# Fitting a helical minibinder to yeast eL6A

The target, eL6A, is a protein of the large ribosomal subunit of Saccharomyces cerevisiae. The site considered here is built from short strands and their surrounding loops, and a 65-residue minibinder lies against it with two helices. Nothing has been measured in an assay, so all structures and effects on binding are a model's predictions.

Target sequence: SAQKAPKWYPSEDVAALKKTRKAARPQKLRASLVPGTVLILLAGRFRGKRVVYLKHLEDNTLLISGPFKVNGVPLRRVNARYVIATSTKVSVEGVNVEKFNVEYFAKEKLTKKEKKEANLFPEQQNKEIKAERVEDQKVVDKALIAEIKKTPLLKQYLSASFSLKNGDKPHMLKF

Starting binder: GIREAREFIRIVERAIAEVQREMREDPGAPEEEKREYREALQFLFLIHRLAMRRLAELLREARRQ

Here is the predicted structure of the unmutated complex.
């Protein structure tokens, strides 16, 4: 490519490093983001999926689930920067999410690291974490689906995703 | 209806502006984060086009009365 080589930028580089704004600007939670709000994901593996927002985590991520049995999106963290809040809400008062904090997800990372380094009983450790994740997902799914069933057509709404195929039929587009 | 479509379009436009603003204010972001910004914007533009087309359909239907 014919990209022009950058001139000297010592003050610009220093300013970017000194900005420390890599995490300096706190992301204000939008007023429309209350637990139970249905979100559309804008980035990542599940881009275009609708998910139920469950809570705000200390690392400024959002805890969400599809729920998994409805649209394949498990309990996971997403960046608040890459979501759209819809006007649709699901009651989540009966959904216990206290267990799912930053430490919960950090535990999974630590176990993967230990498996690589020690290579002792890796299948047993991995099996235990996966089993816990499966059971936790089932508990959350059960509670969410019970609430989702209370609203006609909400399950179908959550199962739909934004994609180029959905755009081929704009008269069927739901918000 | 028309009210919901207009409200959704406003939300999408605000999200577009927010992502564009963050891209400008974080020029030193790692390449992976820059790619995520671009992917999010591309998807938001798609959603915006679809919502605008839906609004146009709803307005045409309303005029036929």
């Amino acid at each position: 490519s014919a990209q022009k080589a950058p001139k000297w930028y010592p003050s610009e580089d220093v300013a970017a490093l000194k900005k420390t704004r890599k995490a300096a600007r706190p992301q204000k939670l939008r007023a429309s983001l209350v637990p139970g709000t249905v979100l559309i994901l804008l980035a990542g593996r599940f881009r275009g999926k609708r998910v139920v927002y469950l809570k705000h985590l200390e690392d400024n991520t959002l805890l969400i689930s599809g729920p998994f049995k409805v649209n394949g999106v498990p309990l996971r963290r997403v960046n608040a920067r890459y979501v759209i809040a819809t006007s649709t809400k699901v009651s989540v008062e009966g959904v216990n999410v206290e267990k799912f904090n930053v430490e919960y997800f950090a535990k999974e990372k630590l176990t993967k690291k230990e498996k690589k380094e020690a290579n002792l009983f890796p299948e047993q450790q991995n099996k235990e974490i996966k089993a816990e994740r499966v059971e936790d997902q089932k508990v959350v799914d059960k509670a969410l689906i019970a609430e989702i069933k209370k609203t006609p057509l909400l399950k179908q709404y959550l199962s739909a995703s934004f994609s180029l195929k959905n755009g081929d039929k704009p008269h069927m587009l739901k918000f | 209806g028309i009210r919901e479509a207009r409200e959704f379009i406003r939300i999408v436009e605000r999200a577009i502006a927010e992502v564009q603003r963050e891209m400008r204010e974080d020029p030193g972001a790692p390449e992976e984060e820059k790619r995520e910004y671009r992917e999010a914007l591309q998807f938001l533009f798609l959603i915006h086009r679809l919502a605008m087309r839906r609004l146009a359909e709803l307005l045409r239907e309303a005029r036929r009365q």

Each trial makes one or more substitutions in the incumbent, the best design so far, and is judged against it.

## The helix faces and the Arg81–Tyr82 loop

The first trial pairs V19I with I47L, and the result is more likely to bind, by the model. On helix 1, binder residue 19 only grazes target Arg81 as either valine or isoleucine. On helix 2, Leu47 rests against target Phe162 just as isoleucine does. These contacts do not explain the gain, but both substitutions carry forward.

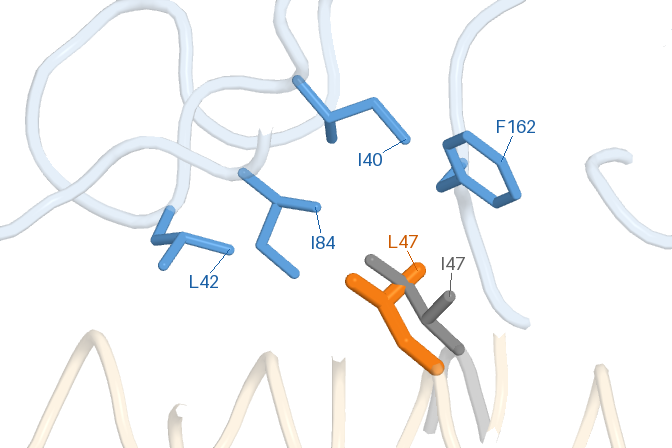
I47L beside target Ile40, Leu42, Ile84 and Phe162, with the old side chain gray, the new one orange and target residues blue. Throughout, dashed lines are the polar contacts of just the one model drawn; the text counts only contacts that most of the models share.

Y37D, made alone, is predicted to stabilize the complex and joins the incumbent. The tyrosine on helix 2 lies against target Arg81 and Tyr82, whereas aspartate forms a salt bridge with the first and a hydrogen bond with the second. Binder Asp26 and Glu33 also pick up salt bridges to target Lys22. A compact acid probably suits this positively charged neighborhood.

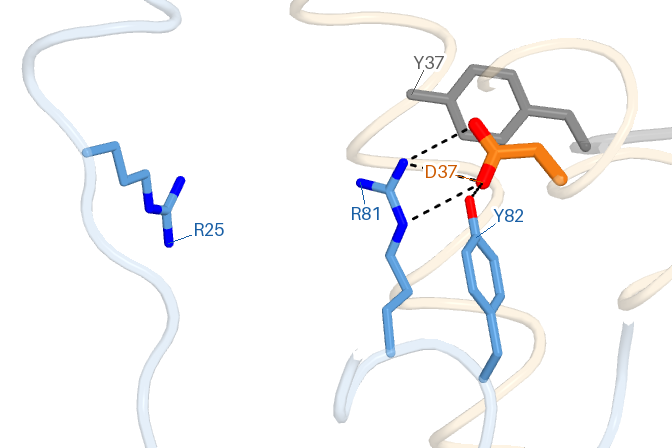
Y37D with target Arg25, Arg81 and Tyr82.

Together, I19Q, E25D and E57Q leave the prediction about level, so the incumbent stays. Binder residue 19, which in the incumbent has settled against target Arg81, only skims it as glutamine, and residue 25 loses its faint contact with target Arg21. On helix 2, Gln57 sits more closely against target Pro170 and His171 and hydrogen bonds to the latter's backbone. The binder shifts, and these changes may cancel.

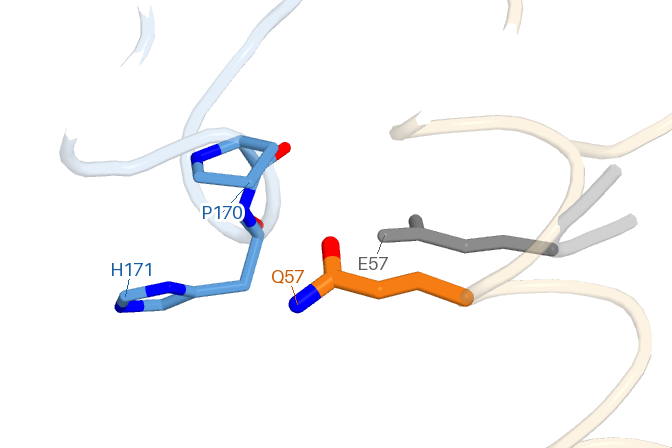
E57Q with target Pro170 and His171.

Combining E22W and L47F gives a predicted loss, and neither is kept. The binder's Trp22 spreads over target Ala23, Ala24, Arg25 and Arg81 but gives up glutamate's salt bridge to Arg81. Binder Phe47 reaches beyond target Phe162 to Ile40, Leu42 and Ile84, while helix 1 loses contacts with Ile40 and Ile84. Either the missing charge pair or crowding could be responsible.

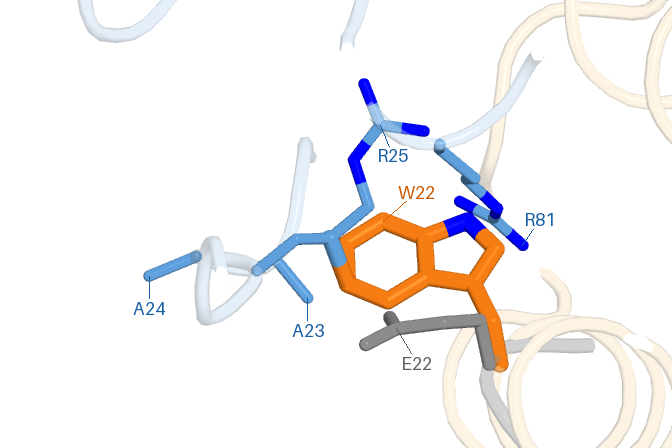
E22W with target Ala23, Ala24, Arg25 and Arg81.

The next trial, E25Y, E33V and A40L, is far inferior by the score and is set aside. Binder Tyr25 gains a hydrogen bond to target Arg21, but valine at binder position 33 removes salt bridges to target Lys22 and Arg81. On helix 2, Leu40 meets the same target residues as alanine, Leu42 and Tyr82, and the binder changes position. Leucine may be too bulky where alanine already reaches, though its effect cannot be separated from the others.

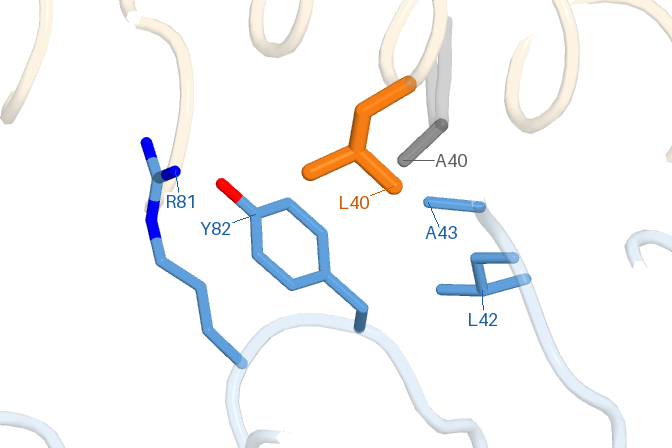
A40L with target Leu42, Ala43, Arg81 and Tyr82.

On its own, D37W is predicted to destabilize the complex greatly, so the binder keeps Asp37. Tryptophan still hydrogen bonds to target Tyr82 and leans against it, but the salt bridge to target Arg81 disappears, as does the one between binder Asp26 and target Lys22. In this version of the binder, aromatic contact seems a poor exchange for those charge pairs.

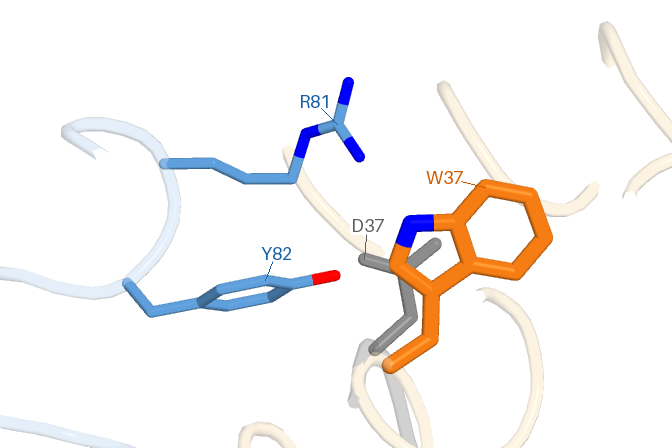
D37W with target Arg81 and Tyr82.

## The edges of the site

E39Y makes no appreciable difference to predicted binding and is not adopted. The glutamate on helix 2 contacts target Ala43 and Arg47 and hydrogen bonds to the backbone of Gly44, while tyrosine only brushes target Leu42 and Arg47. New salt bridges elsewhere, including one from binder Asp26 to target Arg21, may offset the loss.

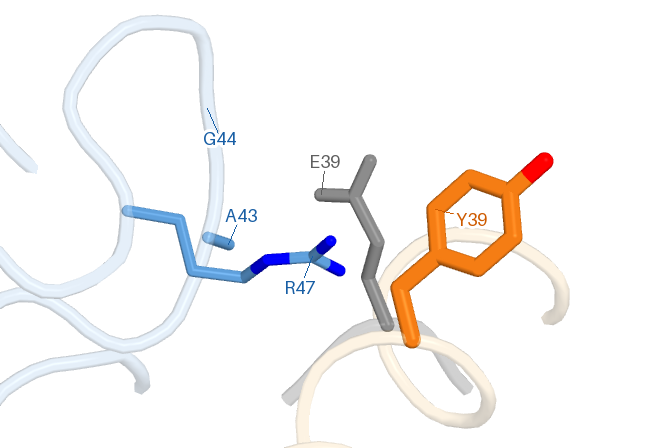
E39Y with target Ala43, Gly44 and Arg47.

The charge reversal R21E also comes out about even, leaving the incumbent in place. It takes a positive charge on helix 1 away from target Arg25, but the new glutamate finds no lasting partner. Binder Glu33 also loses its salt bridge to target Lys22, which may cancel any relief from repulsion.

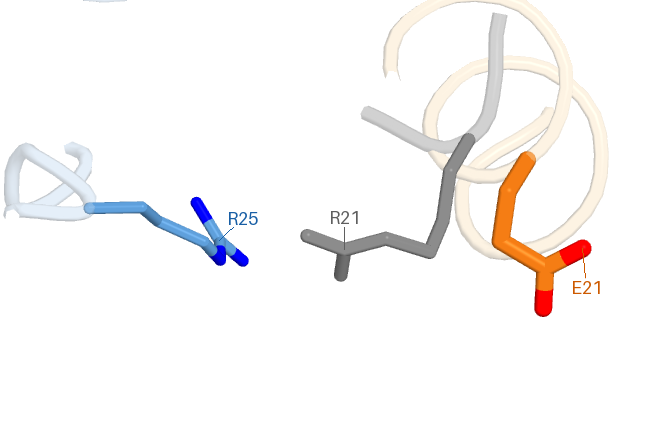
R21E with target Arg25.

## Around Leu42, Ile84 and Phe162

With V12W and P30R, the design is less likely to bind, by the model, and both are dropped. Binder Val12 scarcely reaches target Ile84, whereas tryptophan presses on both Ile84 and Phe162. The binder moves, and its Phe8 leaves target Ile40 and Ile84. Position 30, in the binder's loop, has no steady contact either way, so the tryptophan's bulk is a plausible but unproven cause.

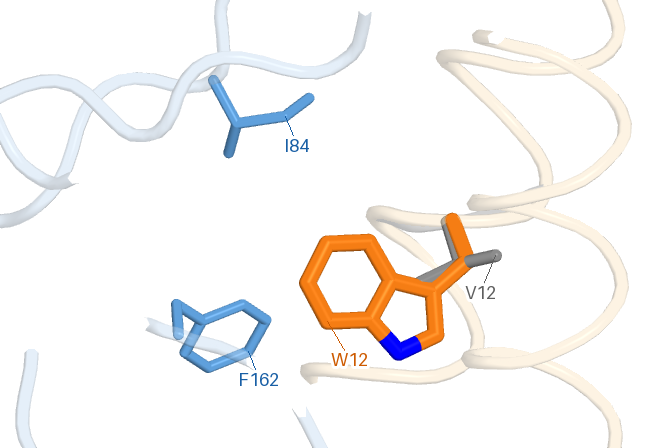
V12W with target Ile84 and Phe162, the old binder overlaid on the new pose.

A slight predicted gain follows from F43S and R53V, and both enter the incumbent. On helix 2, Phe43 covers target Leu42, Arg47, Gly48 and Phe162. Serine stays in touch with Leu42 and Phe162 while hydrogen bonding to Arg47 and the Leu42 backbone. Binder residue 53 loses its contact with target Pro170. As the helices resettle, binder Val12 meets target Ile84 and binder Leu47 meets target Ile40, so the benefit may lie partly in the overall fit.

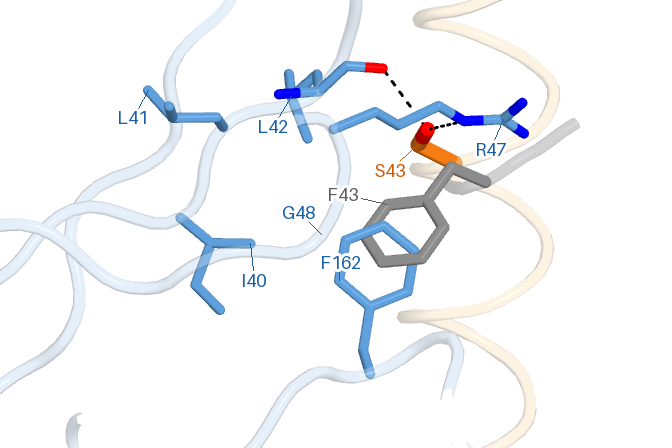
F43S with target Ile40, Leu41, Leu42, Arg47, Gly48 and Phe162.

A15W and A40F together bring a large predicted loss and are discarded. On helix 1, Ala15 lies just within reach of target Ile84, but tryptophan contacts target Lys28 instead. Binder Phe40 touches target Leu42 as well as alanine's partner, Tyr82. The binder is displaced, pulling its Ile11 and Val12 off target Ile84 and costing its Glu22 the packing against target Arg81. Both trials that enlarge position 40 fare badly, suggesting limited room, although neither isolates that substitution.

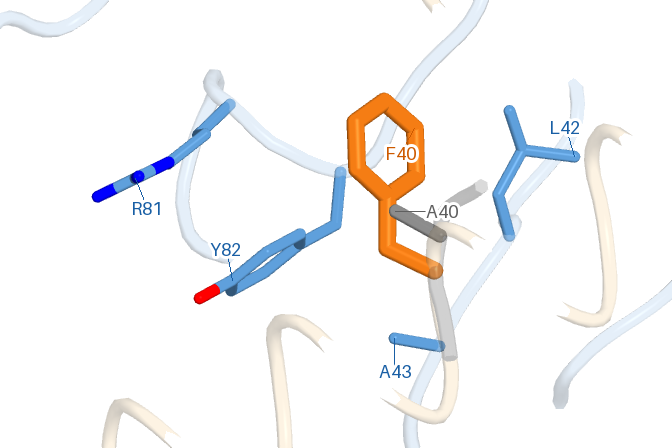
A40F with target Leu42, Ala43, Arg81 and Tyr82.

The combination of I11A, A15R and E36M is superior by the score and becomes the incumbent. Alanine at binder position 11 gives up most of isoleucine's contact with target Ile84, while binder Arg15 hydrogen bonds to the backbone of target Ala80, Arg81 and Val83. Arginine's long side chain is well suited to reaching exposed carbonyls. On helix 2, Met36 keeps glutamate's contact with target Tyr82 and extends to Ala43 and Gly44. Any of the three substitutions may contribute.

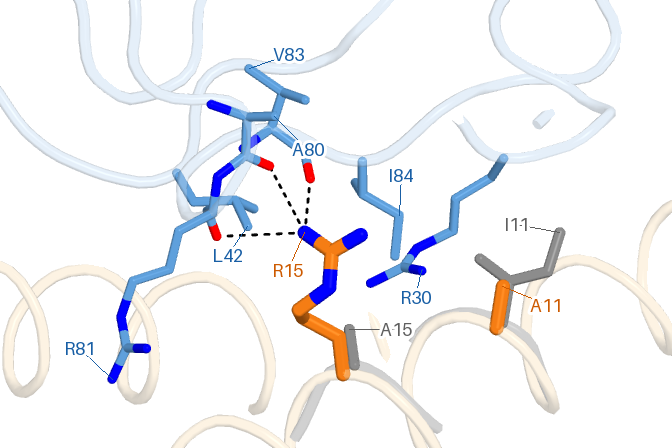
A15R and I11A with target Arg30, Leu42, Ala80, Arg81, Val83 and Ile84.

Pairing D37W with L50M leaves predicted binding essentially unchanged, and the incumbent holds. Binder Trp37 again forfeits the salt bridge to target Arg81, while residue 50 on helix 2 moves from target Phe162 to Asp168 and Leu173. This time binder Glu33 gains a salt bridge to Arg81, which may cushion a substitution that was costly earlier. Met50 or the intervening changes could also account for the difference.

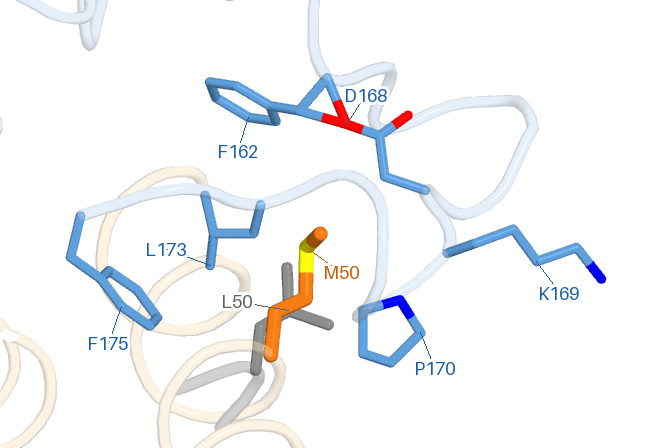
L50M with target Phe162, Asp168, Lys169, Pro170, Leu173 and Phe175.

R15S with S43M roughly ties the incumbent by the score, and neither is retained. Binder Ser15 loses arginine's backbone hydrogen bonds and only grazes target Leu42 and Ile84. Binder Met43 trades serine's hydrogen bonds for broad contact with target Leu42, Arg47, Gly48, Phe162 and Leu164. The binder shifts, and the added packing may make up for the lost polar contacts.

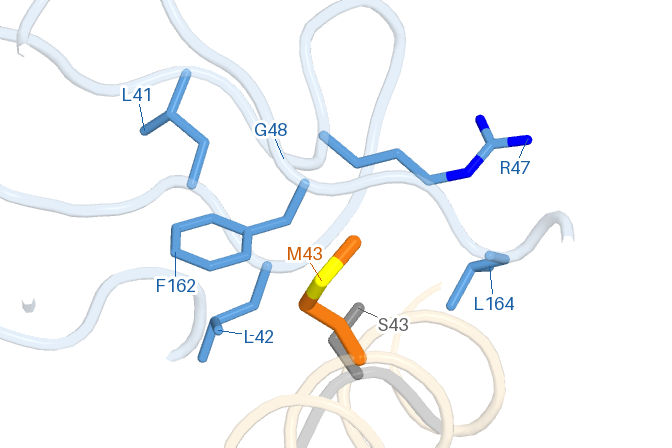
S43M with target Leu41, Leu42, Arg47, Gly48, Phe162 and Leu164.

## The whole interface

The best design overall carries I11A, A15R, V19I, E36M, Y37D, F43S, I47L and R53V. By the model, it is far more likely to bind than the starting binder, and its interface is predicted with confidence.

Final binder: GIREAREFIRAVERRIAEIQREMREDPGAPEEEKRMDREALQSLFLLHRLAMVRLAELLREARRQ

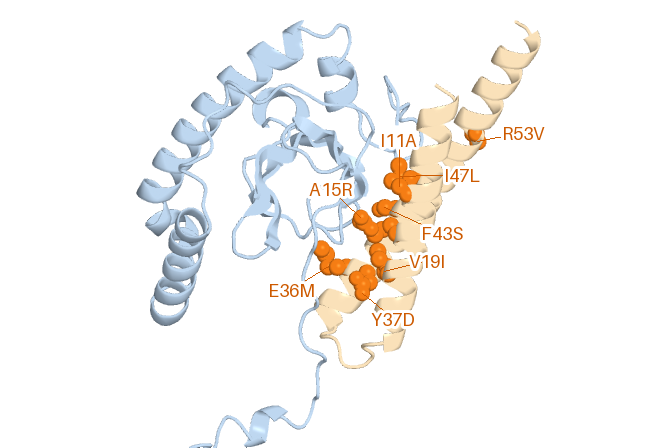
The final complex, with the target pale blue, the binder pale orange and side chains that differ from the start as orange spheres.

The predictions favor a binder that covers the target's Ile40, Leu42, Ile84, Phe162, Leu164 and Phe175 with nonpolar side chains: Phe8, Val12 and leucines at 44, 46, 47 and 50. Around target Arg81 they favor acids at binder positions 22 and 37, though the need for Asp37 depends on the rest of the design.

Binder Arg15 and Ser43 supply hydrogen bonds to the target's backbone, but serine at 15 with methionine at 43 does about as well. Against target Tyr82, the preferred design sets a flexible Met36 and a small Ala40.

The predictions argue against removing salt bridges to target Arg81 without a replacement. They also disfavor designs with tryptophan at binder position 12, 15 or 22, phenylalanine at 47, or a large side chain at 40, although each of these appears only alongside other substitutions. On this surface, extra local contact seems worthwhile only if the rest of the binder stays well seated.